# A nanobody against a bacterial DUF2249 domain

The site on this bacterial DUF2249 domain-containing protein posed a mixed chemical problem. Leucines and a phenylalanine lay among acidic and basic side chains spread over helices, strands and loops, so a binder had to cover nonpolar surface while accommodating charges of both signs.

Target sequence: MSQAVTNDLDVRLLAPRDKHATIFARLLELTPGDALRIFNDHDPKPLQYQLQAEHAGEFSWEPEQQGPEEWIIRIRRVISAA

Starting nanobody (VHH) sequence: QVQLVESGGGLVQAGDSLRLSCAASGLTDNNYIFGWFRQAPGREREFVASINWKRGITYGTDSVKGRFAISRDNAKNTMYLQMNSLKPEDTAVYYCAARRSSSSTDEYQYWGQGTQVTVSS

Here is the predicted structure of the unmutated complex.
């Protein structure tokens, strides 16, 4: 069986204009079971809410660190049958 | 405070490679984001690539993807931009920049004075 892969993305590195679009493109490219681990300087609540609203059930939100200076969240594409 | 000095620019032919350096001084710790920007005559300054100084995680824009690589050497407090397969449209003044990684704004606060890269066809 293939090993699950985690890709790192520091959202502070992205061009300011397109952060959410860039993050979503990376998430939608994930193979089921793989994850994007994001690093941020604040709790990324808007991203979490948008995932819930537009992609409910498609990703799990797995906090690894919740501040106070750095937030690290693993966002895993769920392995599930349609 | 934080001071940034670029070097390594010059005149090259299309297809050549060039490595830019950004020497940093005055860093208080590793909690910085460093970036490369460029500005061609008559155009707005554009983002090229960035690196999280502490973790080494990088990002580069699509226009340079696969051709440019950003890196750093923490022991020398120096960031690099390796530019391969250069094209005339890469001609610009290249700036290194830095910001605190914990800043609430995405704007870079510290800037070098720039180094000219000219790519002739």
């Amino acid at each position: 069986m293939s090993q699950a892969v985690t890709n790192d993305l520091d959202v502070r590195l992205l061009a300011p204009r397109d952060k959410h679009a860039t993050i979503f493109a990376r998430l939608l490219e994930l193979t089921p079971g793989d994850a994007l681990r994001i690093f941020n300087d604040h709790d990324p609540k808007p991203l979490q809410y948008q995932l819930q609203a537009e992609h409910a059930g498609e990703f799990s939100w797995e906090p690894e660190q919740q501040g106070p200076e750095e937030w690290i969240i693993r966002i895993r594409r769920v392995i599930s049958a349609a | 405070q934080v001071q940034l000095v670029e070097s390594g620019g010059g005149l090259v032919q299309a297809g050549d490679s060039l490595r830019l350096s950004c020497a940093a001084s005055g860093l208080t710790d590793n909690n910085y984001i460093f970036g490369w920007f460029r500005q061609a005559p008559g155009r707005e300054r554009e983002f090229v690539a960035s690196i999280n100084w502490k973790r080494g995680i990088t990002y580069g824009t699509d226009s340079v993807k696969g051709r440019f690589a950003i890196s750093r050497d923490n022991a020398k407090n120096t960031m690099y931009l390796q530019m391969n397969s250069l094209k005339p449209e890469d001609t610009a003044v290249y700036y290194c920049a830095a910001r605190r990684s914990s800043s609430s704004t995405d704007e870079y606060q510290y800037w070098g004075q720039g180094t000219q890269v000219t790519v002739s066809s």

All structures and binding changes described here were predicted by computation, not observed in experiments. Residues are numbered sequentially along each chain, without an antibody numbering scheme. Mutations were always in the nanobody, and each variant was built on and compared with the reference, the best design up to that point.

## CDR2 and the CDR3 serines

The first variant had isoleucine in place of Asn52, glycine in place of Ser102 and asparagine in place of Ser103. Asn52 had hydrogen-bonded to target Asp10, while both serines only grazed target Asp41. The calculation disfavored the combination and found no reliable pose. Isoleucine cannot donate a side-chain hydrogen bond, a plausible cost, but its effect was not isolated.

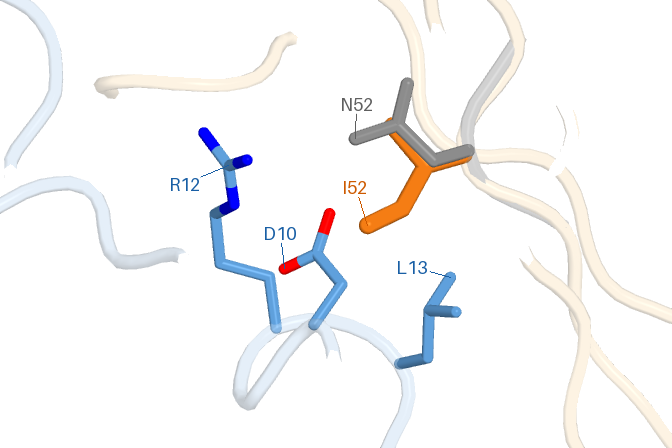
Isoleucine in place of Asn52, overlaid on the reference pose near target Asp10, Arg12 and Leu13, with the old side chain gray, the new one orange and target residues blue. Dashes in these pictures mark polar contacts in a single prediction; some don't hold up in repeat predictions, and the text doesn't count them.

Threonine was tried in place of Tyr59, whose ring lay against target Leu13, Leu14 and Thr22. The result was a predicted loss, with the binding geometry uncertain. Threonine was probably too short to reach across this patch.

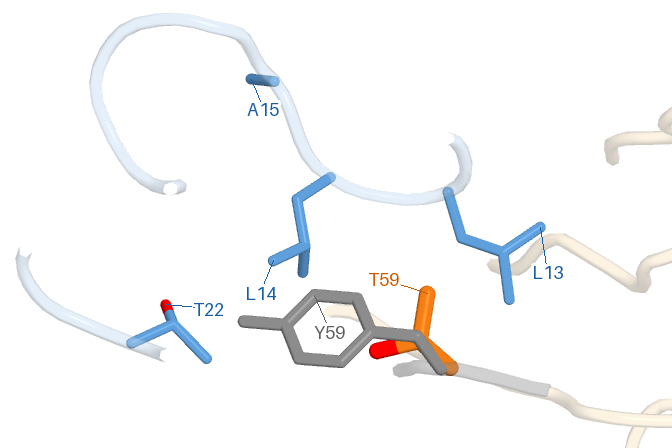
Threonine in place of Tyr59, with target Leu13, Leu14 and Thr22.

Valine in place of Thr58 was paired with histidine in place of Ser102. The old residues had brushed target Leu13 and Asp41, respectively. Predicted binding was essentially unchanged, and the reference stayed. Val58 remained marginal and His102 rested on target Glu69, suggesting some tolerance at both positions.

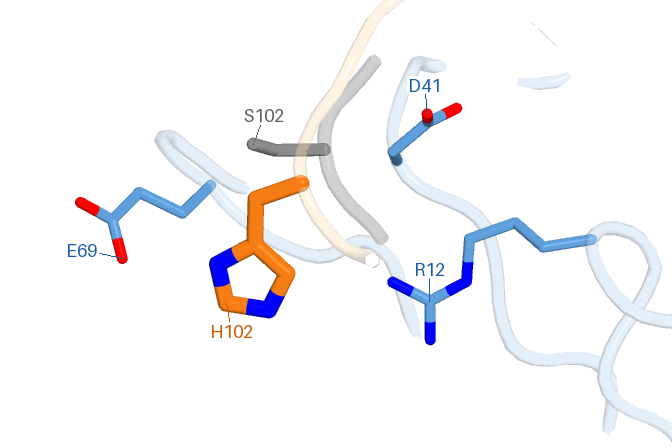
Histidine in place of Ser102, with target Arg12, Asp41 and Glu69.

Glutamate in place of Tyr59 again removed the ring from target Leu13, Leu14 and Thr22. This gave a predicted gain and became the reference. Glu59 packed against target Leu9, Leu13 and Leu14 and formed a salt bridge with target Arg26. Its methylene groups apparently preserved nonpolar contact while carrying a carboxylate out to a complementary charge.

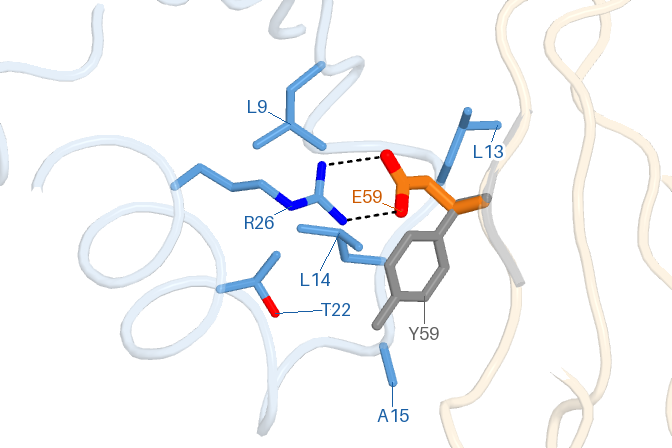
Glutamate in place of Tyr59, with target Leu9, Leu13, Leu14, Thr22 and Arg26.

## Around target Leu13 and Arg12

Tyrosine went in place of Ser50, which sat against target Leu13 and hydrogen-bonded to its backbone. The predicted effect was strongly negative, and no dependable pose emerged. An aromatic ring likely needed more room than this close approach allowed.

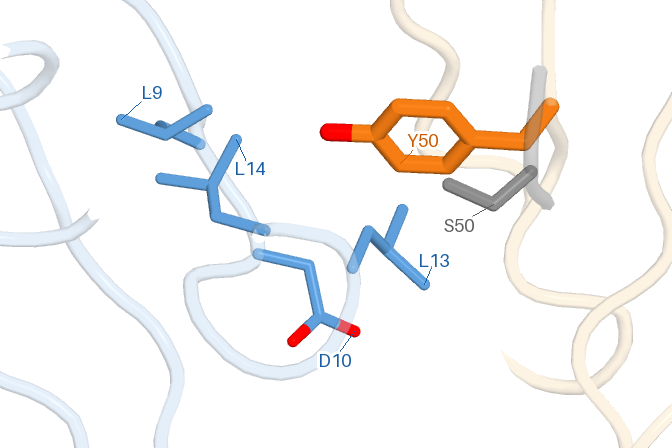
Tyrosine in place of Ser50, with target Leu9, Asp10, Leu13 and Leu14.

Isoleucine in place of Ser50 came with valine in place of Ile51. The serine had contacted both target Leu13 and its backbone, whereas Ile51 scarcely met that residue. The pair was heavily disfavored by the calculation, which could not place the nanobody with confidence. Crowding at position 50 would fit the tyrosine result, although Val51 may have contributed.

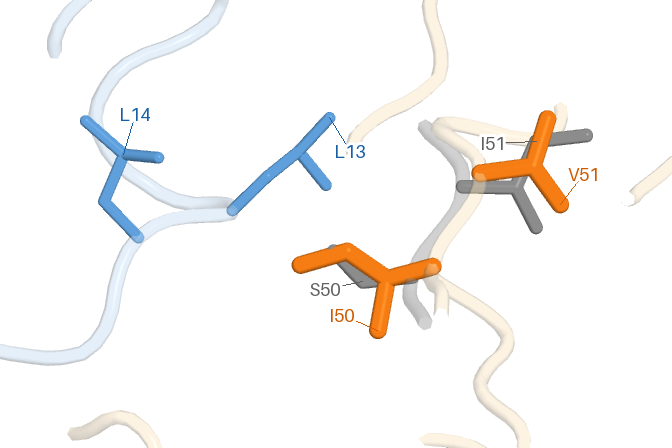
Isoleucine in place of Ser50 and valine in place of Ile51, with target Leu13 and Leu14.

In CDR3, asparagine in place of Ser101 was combined with leucine in place of Ser103. The backbone of Ser101 had hydrogen-bonded to target Arg12, and Ser103 had skimmed target Asp41. A large predicted loss followed, without a trustworthy pose. Either larger side chain might have disturbed the loop's fit.

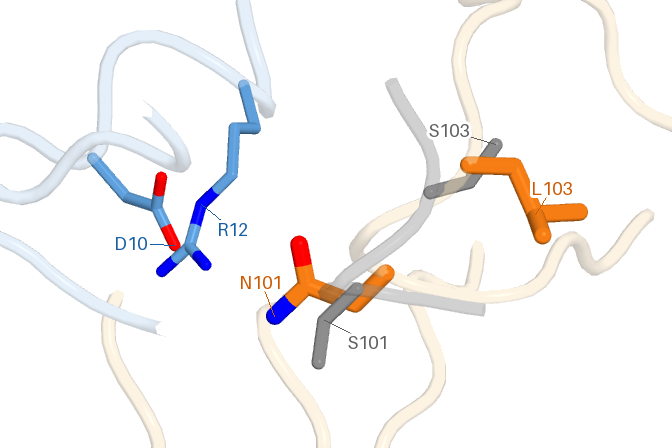
Asparagine in place of Ser101 and leucine in place of Ser103, with target Asp10 and Arg12.

Another variant carried tyrosine in place of Glu59 and threonine in place of Ser102. Glu59 had linked the target's leucines with its Arg26, while Ser102 had no persistent contact in this reference. These mutations were expected to reduce affinity. Tyr59 lay on target Leu13 and Leu14 without a salt bridge, and Thr102 found no stable partner. Losing the charge pair was the likely cause, consistent with the earlier single mutation to glutamate.

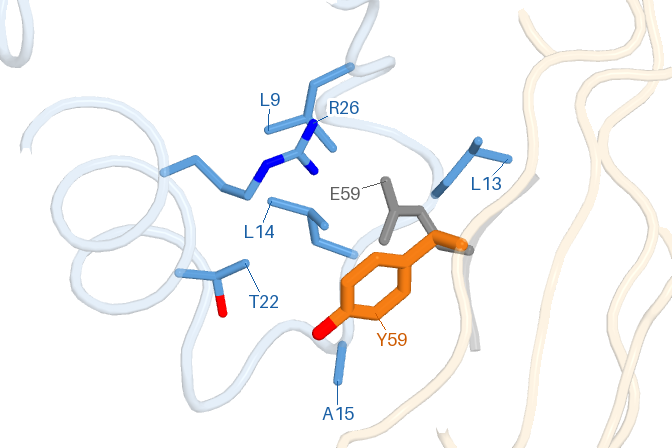
Tyrosine in place of Glu59, with target Leu9, Leu13, Leu14 and Arg26.

## Charged and nonpolar contacts across the loops

Tyrosine in place of Ile51, threonine in place of Arg55 and asparagine in place of Asp106 were introduced together. Ile51 had grazed target Leu13. Arg55 had rested on target Phe39 and paired with target Glu70. Asp106 had packed against target Pro16 and paired with target Lys19, though it also lay near the like-charged target Asp41. The predicted loss was large and the pose unresolved. Removing the salt bridges could have mattered, as could the added bulk at position 51.

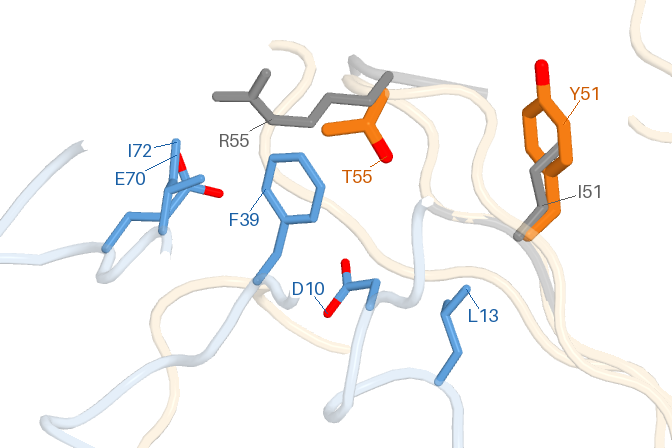
Threonine in place of Arg55 and tyrosine in place of Ile51, overlaid on the reference pose near target Leu13, Phe39 and Glu70.

Aspartate was put in place of Ile33, the CDR1 residue nestled against target Arg12 and Leu13. The calculation strongly disfavored it and settled on no clear pose. Despite the nearby arginine, this position seemed to need nonpolar packing, and a carboxylate is costly to strip of water beside a leucine.

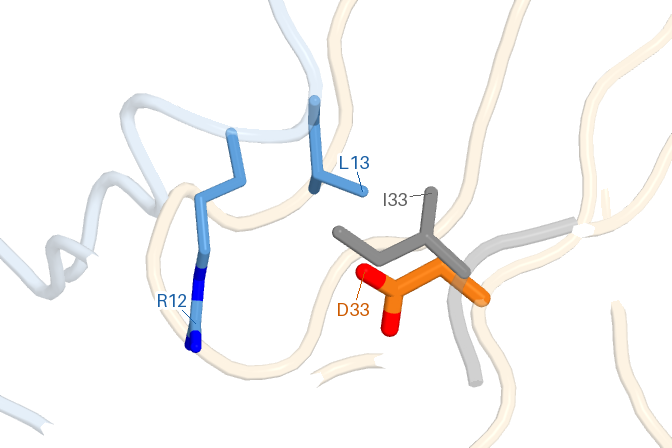
Aspartate in place of Ile33, overlaid on the reference pose near target Arg12 and Leu13.

Threonine in place of Ile51 accompanied tyrosine in place of Arg99. Ile51 had only glancing contact with target Leu13, and Arg99 donated a hydrogen bond to the backbone of target Arg12. The predicted effect was sharply negative, leaving the pose in doubt. A rigid ring may have been unable to reproduce that bond, but Thr51 could also have unsettled CDR2.

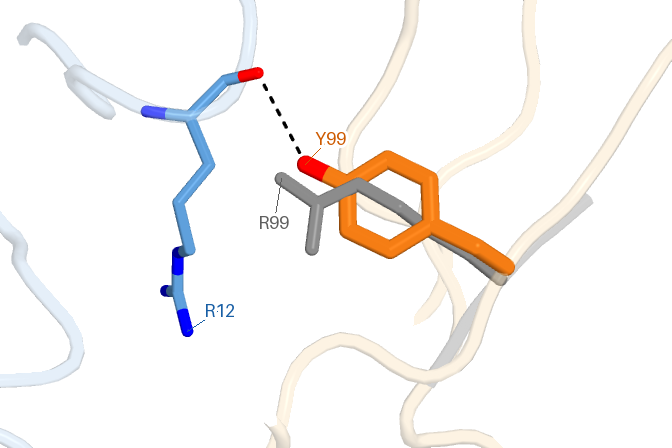
Tyrosine in place of Arg99, with target Arg12.

Tryptophan was tested in place of Glu59, which touched target Leu9, Leu13 and Leu14 and paired with target Arg26. It was expected to reduce affinity greatly. Trp59 packed against all of these residues and target Thr22 as well, but could form no salt bridge. Broader coverage apparently did not make up for the missing charge.

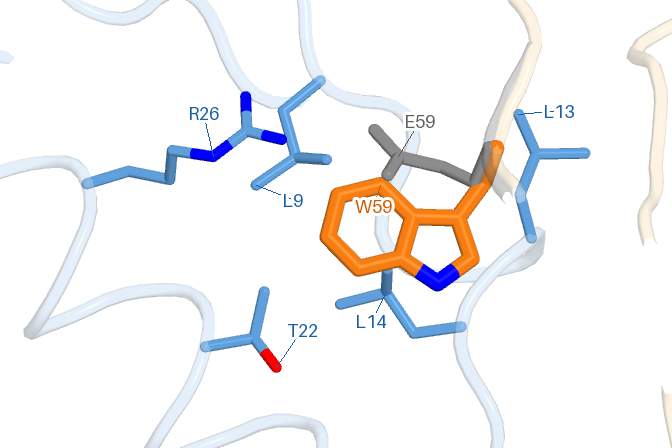
Tryptophan in place of Glu59, with target Leu9, Leu13, Leu14, Thr22 and Arg26.

The next variant held glutamate in place of Ile33, leucine in place of Ile51 and tyrosine in place of Asp106. Ile33 had covered target Arg12 and Leu13, Ile51 had brushed that leucine, and Asp106 had engaged target Pro16 and Lys19 near Asp41. The outcome was a large predicted loss with no credible pose. An acid at position 33 echoed the aspartate variant, though losing the salt bridge at position 106 was another possible cause.

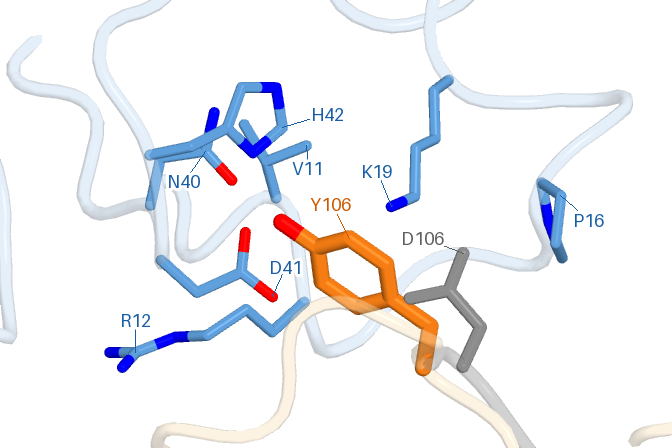
Tyrosine in place of Asp106, overlaid on the reference pose near target Pro16, Lys19 and Asp41.

## CDR3 beside target Arg12 and Asp41

Valine went in place of Ser101, whose backbone hydrogen-bonded to target Arg12. The calculation disfavored this by a wide margin. Val101 packed against the arginine, but the hydrogen bond was gone. Even a backbone interaction can depend on the side chain, and valine's branching may have shifted the loop.

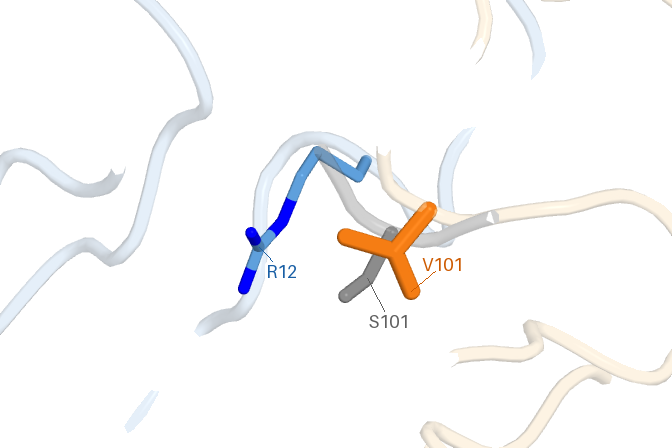
Valine in place of Ser101, with target Arg12.

Glutamine in place of Ser101 altered the same backbone partner of target Arg12. This was a predicted loss, though smaller than with valine. Gln101 also exchanged the hydrogen bond for packing on the arginine. Since a polar replacement did not preserve the bond either, serine's small size probably mattered.

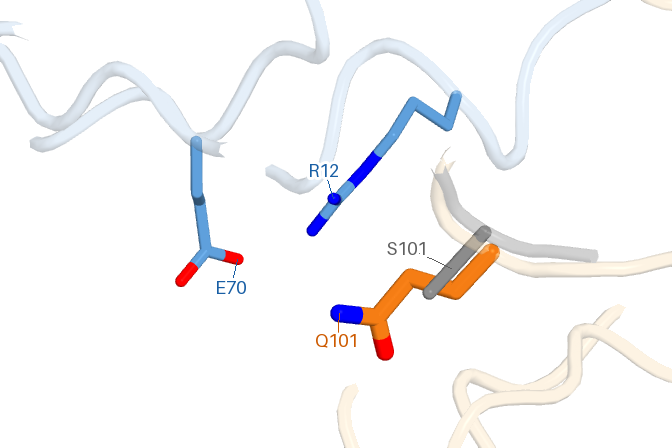
Glutamine in place of Ser101, with target Arg12 and Glu70.

Lysine in place of Arg99 was joined by glycine in place of Ser104. Arg99 had bonded to the backbone of target Arg12, and Ser104 had only skirted target Asp41. The pair was expected to enhance affinity and was adopted as the reference. Lys99 kept the bond, and the backbone of Gly104 formed one with target Asp41, while nanobody Ile57 lost its packing on target Asp10. Glycine's flexibility may have let the loop approach more closely, but neither mutation was tested alone.

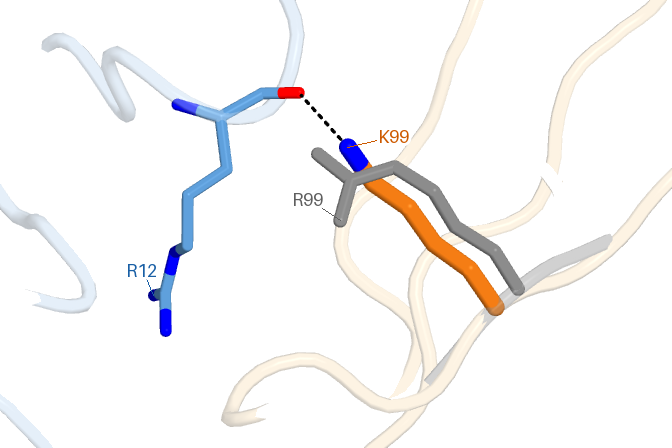
Lysine in place of Arg99, with target Arg12.

## The target's strands and leucine patch

Aspartate was tried in place of Arg55, which lay on target Phe39 and formed a salt bridge with target Glu70. The predicted effect was strongly negative, with no well-defined pose. A short acid would probably cover the phenylalanine poorly and repel the glutamate.

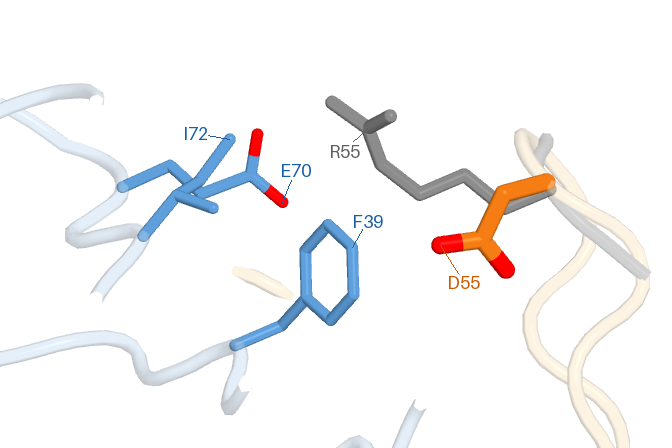
Aspartate in place of Arg55, overlaid on the reference pose near target Phe39, Glu70 and Ile72.

Glycine in place of Ser50, serine in place of Asn52 and tyrosine in place of Arg55 were made together. The old residues had engaged target Leu13, Asp10 and the Phe39–Glu70 surface, respectively. The calculation favored this variant, which became the reference.

Gly50 gave up the backbone hydrogen bond and barely reached target Leu13. Ser52 both bonded to and packed against target Asp10. Tyr55 lay on target Phe39 and Glu70 and hydrogen-bonded to the latter. Nanobody Ile57 traded contact with target Leu13 for Asp10, and nanobody Ser101 added packing on target Arg12. Smaller residues may have let CDR2 reseat while tyrosine took over arginine's role, but the credit could not be divided.

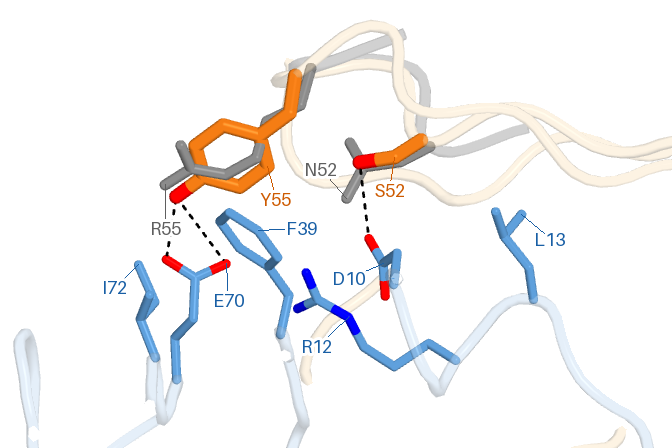
Tyrosine in place of Arg55 and serine in place of Asn52, with target Asp10, Phe39 and Glu70.

Threonine in place of Ile33 was combined with leucine in place of Phe34 and lysine in place of Glu59. Ile33 had packed against target Arg12 and Leu13, Phe34 had grazed that leucine, and Glu59 had contacted target Leu9, Leu13 and Arg26. A large predicted loss resulted. Thr33 hardly reached its partners, Leu34 made no lasting contact, and Lys59 lay on target Leu13 and Leu14 without a salt bridge. Thinner packing and a positive charge near target Arg26 were both plausible causes.

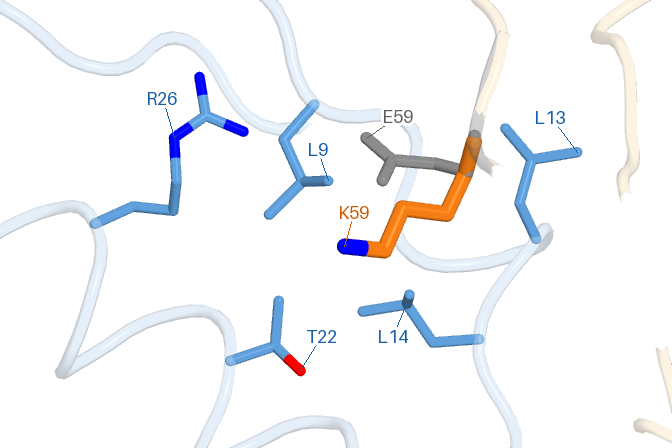
Lysine in place of Glu59, with target Leu13, Leu14 and Arg26.

## The overall best design

The best design carried Gly50, Ser52, Tyr55, Glu59, Lys99 and Gly104. It showed a large predicted gain over the start, and its interface was modelled with confidence.

Final nanobody sequence: QVQLVESGGGLVQAGDSLRLSCAASGLTDNNYIFGWFRQAPGREREFVAGISWKYGITEGTDSVKGRFAISRDNAKNTMYLQMNSLKPEDTAVYYCAAKRSSSGTDEYQYWGQGTQVTVSS

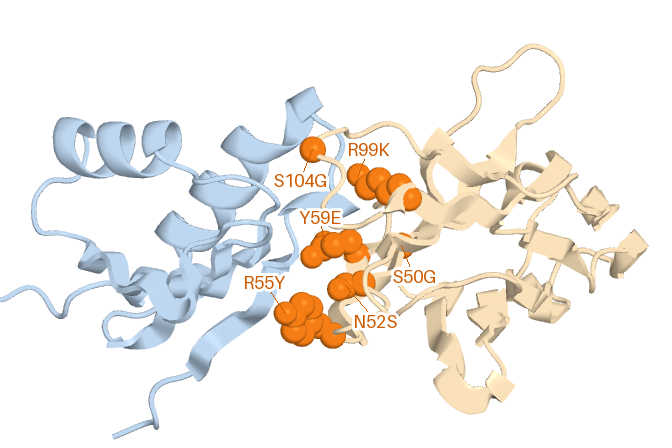
The whole final complex, with the target pale blue, the nanobody pale orange and side chains that differ from the start as orange spheres.

## What this target wants

The predictions favored a nonpolar core with well-matched polar partners around it. Nanobody Ile33 covered target Arg12 and Leu13, and Ile57, never varied, lay along target Asp8, Leu9, Asp10 and Phe39. The clearest preference was for glutamate at nanobody position 59, which packed on the target's leucines and paired with its Arg26.

Elsewhere in CDR2, the calculation favored a very small residue at 50, a small hydrogen-bond donor at 52 for target Asp10, and a long or aromatic donor at 55 to span target Phe39 and Glu70. In CDR3, it favored a flexible basic residue at 99 and serine at 101, both bonding to target Arg12, with Gly104 approaching target Asp41 and Asp106 paired with target Lys19. Several of these preferences rested only on combined mutations.

The predictions argued against acids at nanobody positions 33 and 55, bulk at 50, larger residues at 101, and giving up the negative charge at 59. At 59 and 101, extra packing did not compensate for a lost salt bridge or hydrogen bond.